# Shaping a minibinder for a Spy/CpxP chaperone

The target is a Spy/CpxP family protein refolding chaperone from Pelagibius sp., or possibly one domain of it. The binding site is mostly helical, with methionines, alanines and other nonpolar residues alongside several arginines.

Target sequence: MFDRMARFIENDLDLTSRQRSAWRHLTADAKVAMTRAGEARRELPGQPSTSAPESTSAPEQLAALRERIAAGLAALDSVEPAFAAFYSTLDPQQRSRIDAAVAGSQRW

The starting design, a minibinder of 79 residues: MSKKPSLKDKKLLAFITLIQITFLGGGGELTEEEKEAIIDFVISKVKEYAGDVDDEEEKEVKYFAREFLDDYNELIENN

This is the structural model for those sequences.
Amino acid sequence: MFDRMARFIENDLDLTSRQRSAWRHLTADAKVAMTRAGEARRELPGQPSTSAPESTSAPEQLAALRERIAAGLAALDSVEPAFAAFYSTLDPQQRSRIDAAVAGSQRW
Amino acid sequence: MSKKPSLKDKKLLAFITLIQITFLGGGGELTEEEKEAIIDFVISKVKEYAGDVDDEEEKEVKYFAREFLDDYNELIENN
Repeated sequence: MFDRMARFIENDLDLTSRQRSAWRHLTADAKVAMTRAGEARRELPGQPSTSAPESTSAPEQLAALRERIAAGLAALDSVEPAFAAFYSTLDPQQRSRIDAAVAGSQRW
Repeated sequence: MSKKPSLKDKKLLAFITLIQITFLGGGGELTEEEKEAIIDFVISKVKEYAGDVDDEEEKEVKYFAREFLDDYNELIENN
């Protein structure tokens, strides 16, 4: 399950007990955010792809896009406090590693 | 150490990238084609981040990414 993947990263980070606790809270919140984002998108009109993409109007398609973006923003917002808490437990070297990885993941 | 990302750093980047993709793009269970496309994207991000990635590292990151996406499908299916 997702917890297993989070555990693999946890082990790679060599965290102290306090840092590990904060990481586990963060990854638990991320798991919830993933589930909620998936549920929100499933409930939107104009469901993903194969159902009837050409039969929905352009205004409906744009509204659905806006709701998918909003769901993603909501997911980010929901994990941000736990991320800040986790980050606050890190030493400068650990923070540098996290900063580099986040920056790398967001390069366009 | 900070000059060249380790395998652990590459997996961390892959993990963060995968989470962001599922926050922004997930809408249901992923097909095998969608998983392969996401894995290819993750590998491209790792290569941009680290430069050359040897074959062993690429295999490990691909395996990690696939396991993540399989676990994601399981999570969505059960909820």

The binder's first helix lays Leu12, Leu13, Phe15, Ile16 and Phe23 against the target. Its second helix reaches the target's C-terminal region, and its third covers the target's N-terminal end and the area around target Met34.

All structures and binding outcomes here come from computer prediction, not from measurement. Each trial alters the working design, meaning the best one so far, and its changes carry forward only if predicted binding improves.

## Trial 1: Thr17 to Ile, Glu48 to Asp

Note on Thr17 to Ile with Glu48 to Asp: predicted binding stays put. In the first helix, Ile17 rests against target Ser105, which threonine only grazed, but binder Ile16 loses its contact with that serine. In the second helix, the shorter Asp48 gives up a marginal contact with target Arg107. This looks like an even trade.

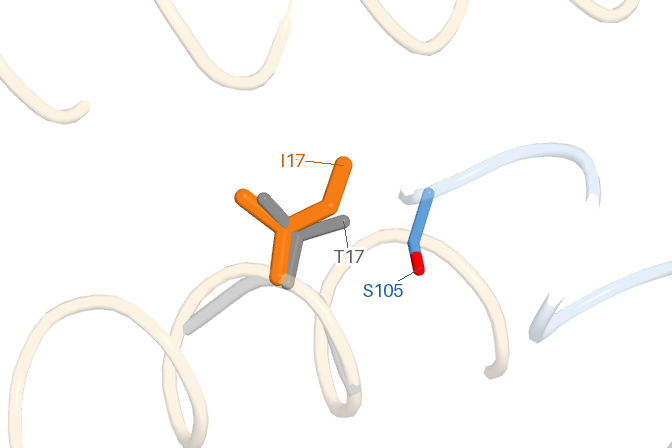
Thr17 to Ile beside target Ser105, with the old side chain gray, the new one orange and the target blue. Dashes in these pictures mark polar contacts in a single prediction; the discussion ignores those that don't recur across predictions.

## Trial 2: Lys8 to Asn, Gln20 to Thr

With Lys8 to Asn and Gln20 to Thr, both in the first helix, the binder is predicted to grip the target worse. Asn8 adds a hydrogen bond to target Asp12, but removes a positive charge beside that acid. Thr20 seems too short to keep glutamine's hydrogen bond to target Ser105. Either loss could be responsible.

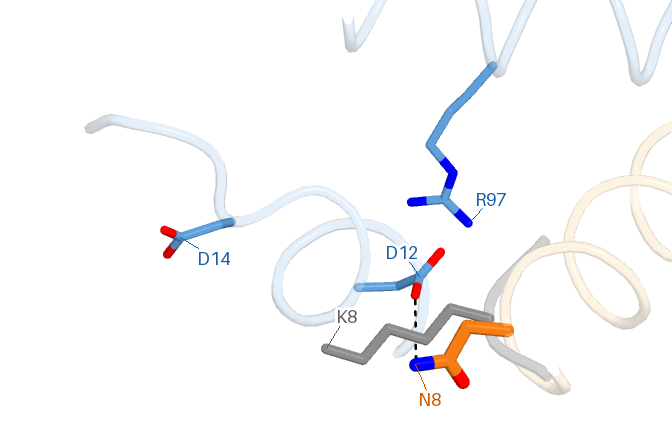
Lys8 to Asn, near target Asp12, Asp14 and Arg97.

## Trial 3: Gly25 to Asp, Asp71 to Arg

For the Gly25 to Asp and Asp71 to Arg variant, we'd expect binding to be far weaker than the working design's. No reliable bound structure emerges, so only the old contacts offer clues. Asp71, in the third helix, forms a salt bridge with target Arg4, and arginine would plausibly turn that attraction into repulsion. Replacing Gly25, near target Arg41, may also strain the end of the first helix.

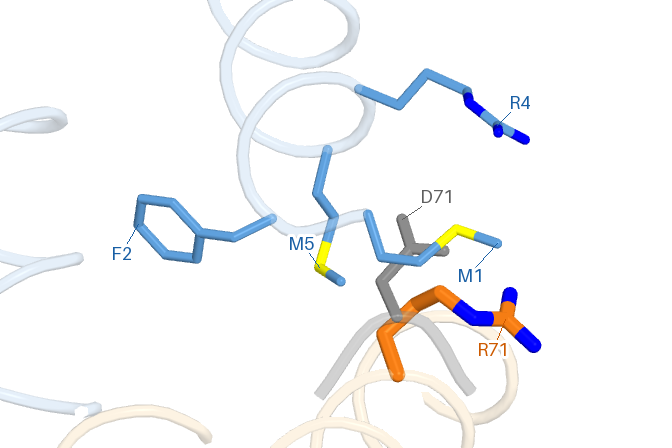
Asp71 to Arg, with target Met1, Phe2, Arg4 and Met5.

## Trial 4: Phe23 to Tyr, Phe68 to Trp

Note on Phe23 to Tyr with Phe68 to Trp: modelled binding goes down. Phe23 occupies a nonpolar pocket lined by target Ala30, Ala33, Met34, Ala75, Leu76 and Val79. Tyrosine gains a hydrogen bond to the backbone of target Ala75 but loses target Leu76 and Arg41. In the third helix, Trp68 trades target Phe2 for Met1. Either enlarged side chain may upset the fit.

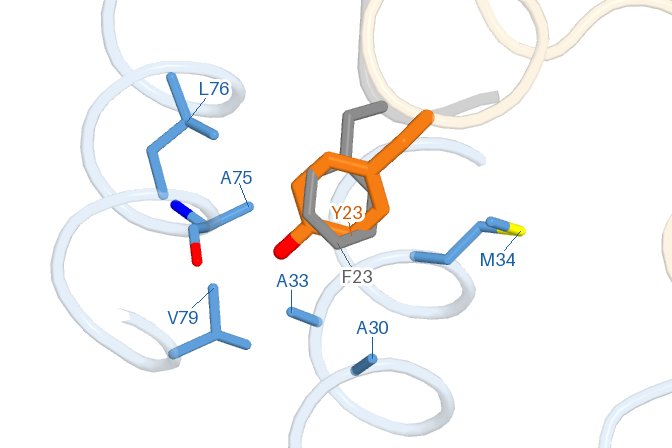
Phe23 to Tyr, among target Ala30, Met34, Ala75, Leu76 and Val79.

## Trial 5: Phe15 to Tyr, Ile16 to Glu

With Phe15 to Tyr and Ile16 to Glu, the computed grip is far worse, and the binder can't be placed with any certainty. In the working design, Phe15 sits among target Phe2, Met5, Ala6, Ile9 and Trp23, while Ile16 covers target Ala101, Val102 and Ser105. Burying glutamate's charge on that largely nonpolar surface is probably costly, though this trial cannot separate the two changes.

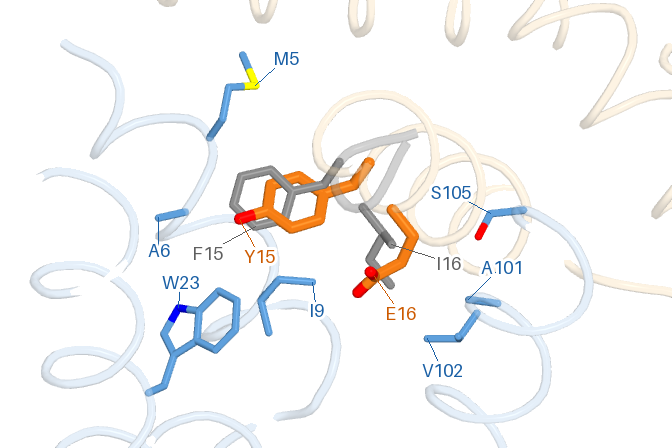
Phe15 to Tyr and Ile16 to Glu, with target Met5, Ile9, Trp23, Ala101 and Val102.

## Trial 6: Phe23 to Ile, Glu48 to Tyr

For the Phe23 to Ile and Glu48 to Tyr variant, we'd expect binding on par with the working design's. The smaller Ile23 reaches only target Met34 and Ala75 within the pocket. Tyr48, meanwhile, lies against target Arg107 and hydrogen bonds to it, where glutamate hardly made contact. A gain at one site may offset a loss at the other.

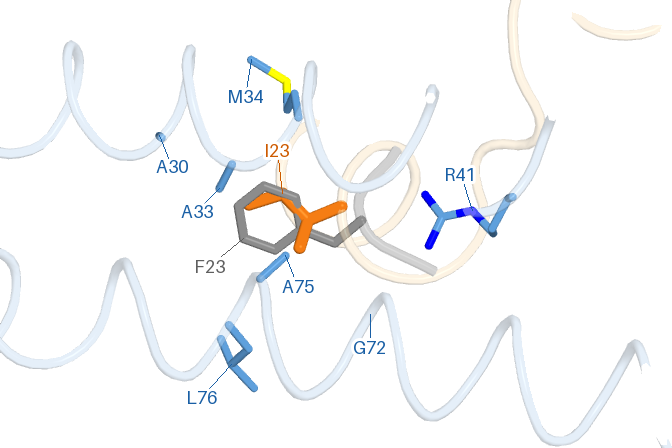
Phe23 to Ile, with target Ala30, Met34, Arg41, Ala75 and Leu76.

## Trial 7: Lys8 to Glu, Leu75 to Val

Note on Lys8 to Glu with Leu75 to Val: predicted binding drops. Glu8 puts a negative charge next to target Asp12. In the third helix, the shorter Val75 lets go of target Lys31 and Met34 and meets target Met1 instead. Charge repulsion and lost packing are both reasonable explanations.

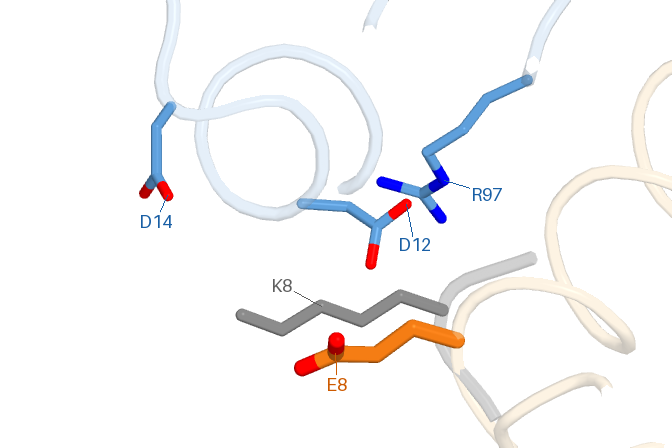
Lys8 to Glu, near target Asp12, Asp14 and Arg97.

## Trial 8: Phe15 to Leu, Ile16 to Leu

With Phe15 to Leu and Ile16 to Leu, the binder is expected to hold the target less well. Leu15 keeps target Met5 and Ile9 but misses Phe2, Ala6 and Trp23, suggesting that this patch needs a ring to span it. Leu16 still covers target Ala101 and Val102 but loses Ser105, so its different branching may matter too.

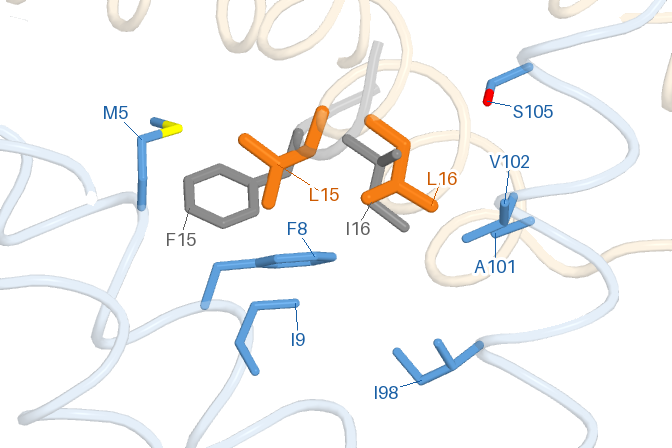
Phe15 to Leu and Ile16 to Leu, with target Met5, Ile9, Ala101 and Val102.

## Trial 9: Met1 to His, Phe15 to Tyr

For the Met1 to His and Phe15 to Tyr variant, we'd expect binding to be stronger than the working design's. Binder position 1 has no lasting contact with the target before or after. Tyr15 keeps the old ring's partners except target Met5, and binder Asp71 adds packing against target Arg4. These small shifts don't clearly explain the gain, but the result points to Glu16 as the likely problem in trial 5. Both changes join the working design.

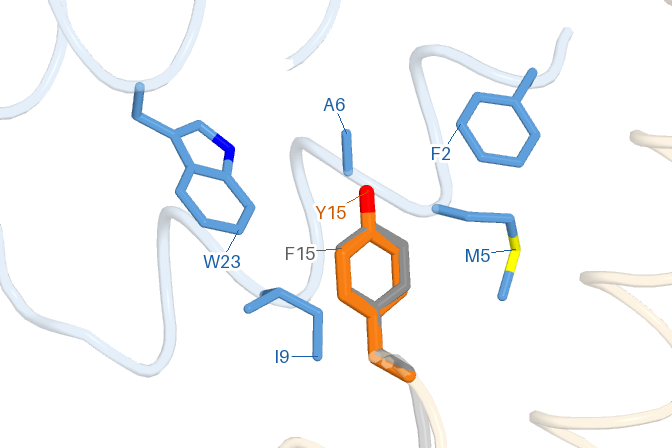
Phe15 to Tyr, among target Phe2, Met5, Ala6, Ile9 and Trp23.

## Trial 10: Thr22 to Ser, Gly26 to Asp

Note on Thr22 to Ser with Gly26 to Asp: computed binding falls sharply. Ser22 touches target Met34, as threonine did. Asp26, in the loop after the first helix, only brushes target Arg41, Arg42 and Gln47, forming no salt bridge. Neighbouring binder glycines gain backbone hydrogen bonds, while binder Leu24 and Asp71 lose packing. The contacts hardly account for so large a fall; perhaps the loop needs glycine's flexibility.

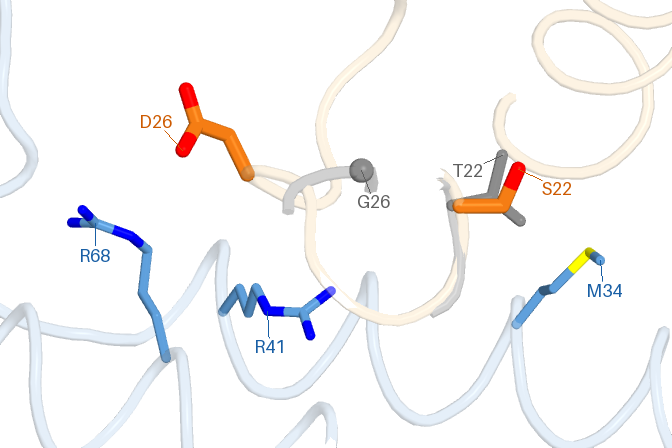
Thr22 to Ser and Gly26 to Asp, with target Met34, Arg41 and Arg68.

## Trial 11: Phe23 to Ile, Tyr72 to Phe

With Phe23 to Ile and Tyr72 to Phe, the modelled grip loosens. Ile23 retains target Met34, Ala75 and Leu76 but loses Ala30 and Val79. In the third helix, position 72 meets target Met34 with either ring. An underfilled pocket seems the likelier cause, this time without Tyr48 to compensate, although the missing hydroxyl at 72 could contribute.

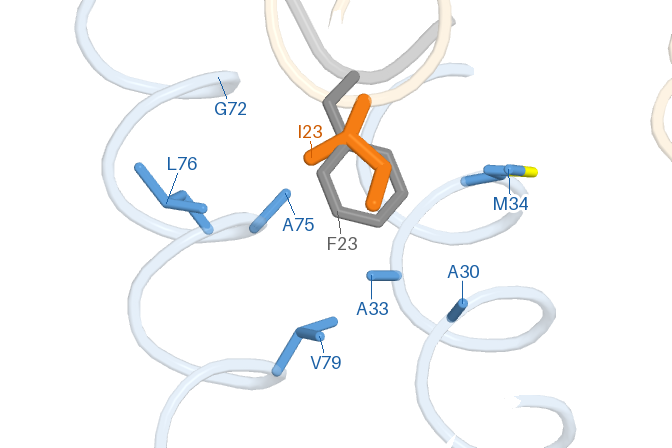
Phe23 to Ile, among target Ala30, Met34, Ala75, Leu76 and Val79.

## Trial 12: Leu13 to Gln, Glu74 to Gln

For the Leu13 to Gln and Glu74 to Gln variant, we'd expect weaker binding than the working design's. Gln13 stays on target Ala101 and Gly104 and hydrogen bonds to the latter's backbone, but loses target Ser105. Position 74, in the third helix, only skims target Met1 either way. The new hydrogen bond may not repay the cost of taking a polar amide out of water.

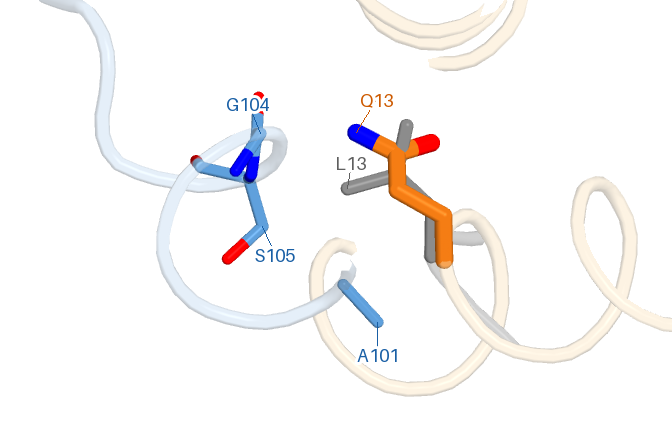
Leu13 to Gln, beside target Ala101, Gly104 and Ser105.

## Trial 13: Thr22 to Val, Glu67 to Gln

Note on Thr22 to Val with Glu67 to Gln: predicted binding goes up. Val22 has less contact with target Met34, and Gln67, in the third helix, keeps target Met5 but gives up a salt bridge to target Arg4. Those direct contacts don't explain the improvement. Elsewhere, binder Gln20 gains a hydrogen bond to target Gln106 and binder Gly25 a backbone hydrogen bond to target Arg41, so the first helix may sit better. Both changes carry forward.

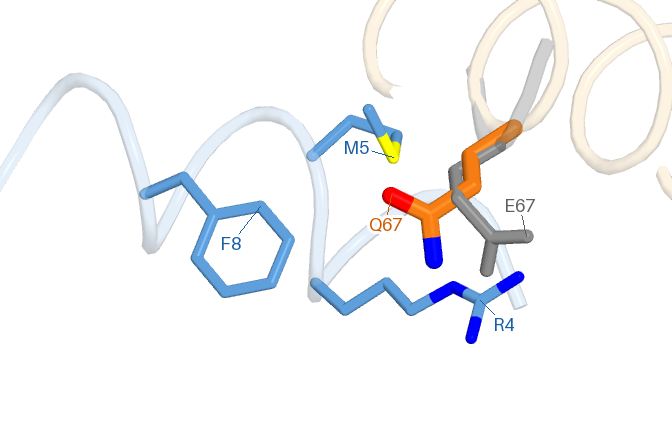
Glu67 to Gln, with target Arg4, Met5 and Phe8.

## Trial 14: Gly25 to Ser, Gly28 to Ala

With Gly25 to Ser and Gly28 to Ala, the binder is predicted to grip less well. Ala28, in the loop, settles against target Arg41, but Ser25 loses the backbone hydrogen bond to that arginine. Glycine allows backbone angles that other residues resist, so even small side chains may distort this turn.

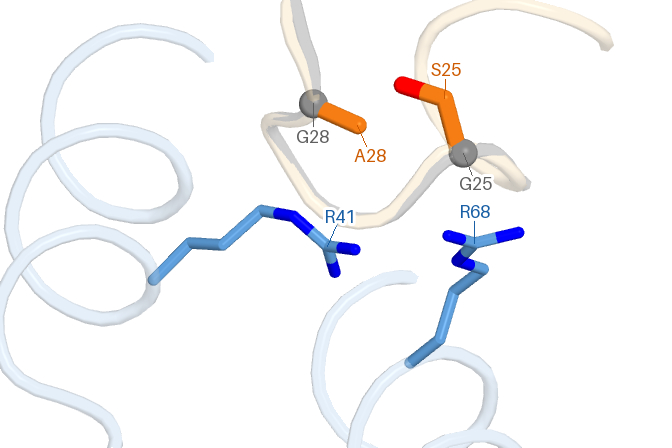
Gly25 to Ser and Gly28 to Ala, near target Arg41 and Arg68.

## Trial 15: Leu12 to Lys, Ile16 to Met

For the Leu12 to Lys and Ile16 to Met variant, we'd expect far weaker binding than the working design's. The bound arrangement is too uncertain to read. The original residues, a helical turn apart, together cover target Ile98, Ala101 and Val102. Lysine would bring a charge onto this nonpolar patch, near target Arg97, and flexible methionine may fit less snugly than isoleucine.

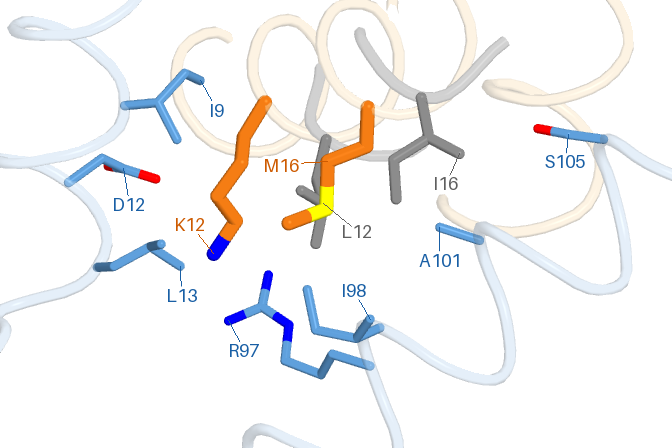
Leu12 to Lys and Ile16 to Met, with target Ile9, Arg97, Ile98, Ala101 and Ser105.

## Trial 16: Tyr49 to Phe, Glu74 to Asp

Note on Tyr49 to Phe with Glu74 to Asp: computed binding stays about level, so neither is kept. In the second helix, Phe49 rests on target Ala100 as tyrosine did, suggesting the hydroxyl is dispensable. The shorter Asp74 drops a hydrogen bond to the backbone of target Met1, apparently at little cost.

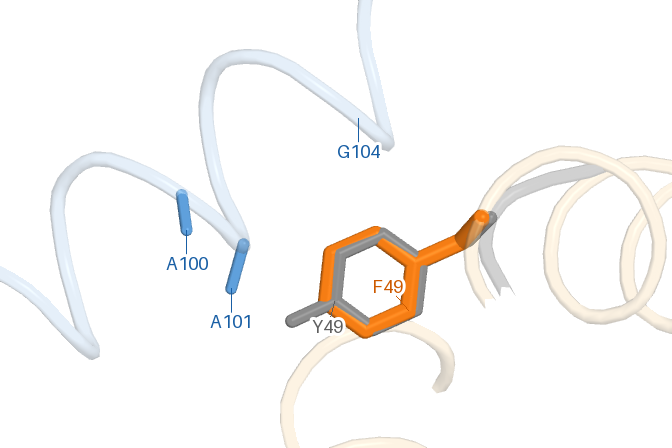
Tyr49 to Phe, beside target Ala100, Ala101 and Gly104.

## Trial 17: Ile16 to Val, Glu74 to Asp

With Ile16 to Val and Glu74 to Asp, the predicted grip weakens. Asp74 again loses its hydrogen bond, but that was tolerated in trial 16, so suspicion falls on Val16. Though a carbon smaller, it still touches target Ala101 and Val102. Losses appear farther off: binder Tyr15, Gly25 and Phe64 lose their links to target Ala6, Arg41 and Ile9, respectively. Isoleucine may help set the binder's overall position.

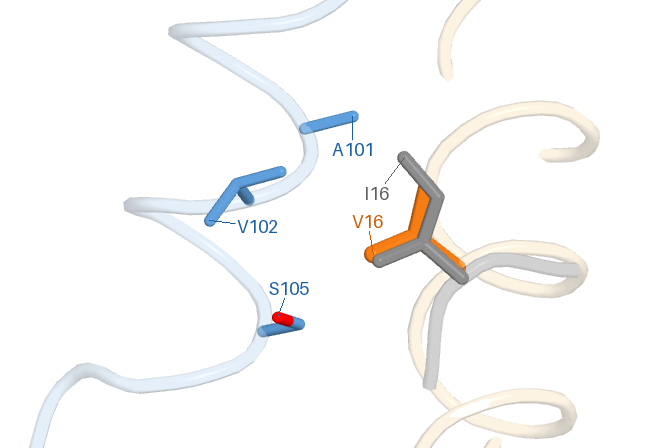
Ile16 to Val, beside target Ala101, Val102 and Ser105.

## Trial 18: Gly26 to Glu, Asp71 to Phe

For the Gly26 to Glu and Asp71 to Phe variant, we'd expect binding far below the working design's. No dependable complex is predicted. Asp71 nestles against target Met1, Phe2 and Met5 while pairing with target Arg4, a salt bridge that phenylalanine cannot make. Glu26 replaces a flexible loop glycine near target Arg41. Either change could plausibly do the damage.

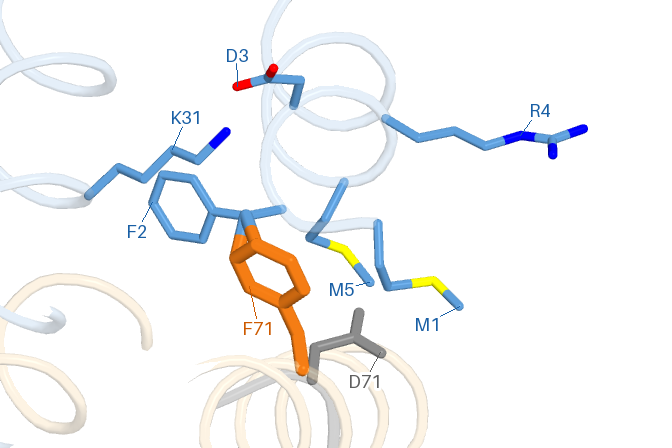
Asp71 to Phe, with target Met1, Phe2, Arg4, Met5 and Lys31.

## The final design

The best design comes from trial 13 and carries Met1 to His, Phe15 to Tyr, Thr22 to Val and Glu67 to Gln. It is predicted to bind far better than the start, with a confidently modelled interface.

Final sequence: HSKKPSLKDKKLLAYITLIQIVFLGGGGELTEEEKEAIIDFVISKVKEYAGDVDDEEEKEVKYFARQFLDDYNELIENN

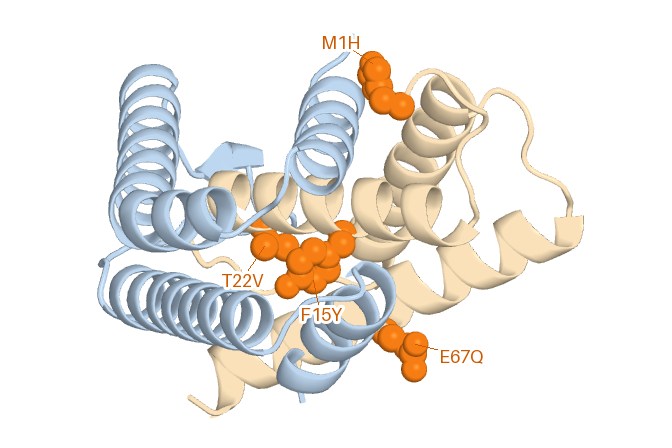
The final complex, with the target pale blue, the binder pale orange and the changed side chains as orange spheres.

## What this target wants from a binder

The predictions favor a closely fitted nonpolar face on the binder's first helix. Leu12, Leu13 and Ile16 cover the surface around target Ala101, and every variant replacing Ile16 fares worse. Position 15 suits an aromatic ring, with tyrosine in the best design, against target Ile9 and Trp23. Phenylalanine at 23 fills the pocket between target Met34 and Leu76. On the third helix, Phe64, Phe68 and Leu75 extend the nonpolar contact.

Around that core, the favored design pairs binder Asp71 with target Arg4, keeps binder Lys8 beside target Asp12, and uses binder Gln20 to hydrogen bond to target Ser105 and Gln106. Binder Val22 and Gln67 are favored together, while positions 17, 48 and 49 appear more forgiving.

Because the changes come in pairs, lessons about single positions remain inferences. Still, the predictions argue against putting charge at binder positions 12 or 16, shrinking the rings at 15 or 23, removing the acid at 71, or replacing the glycines at 25 and 26.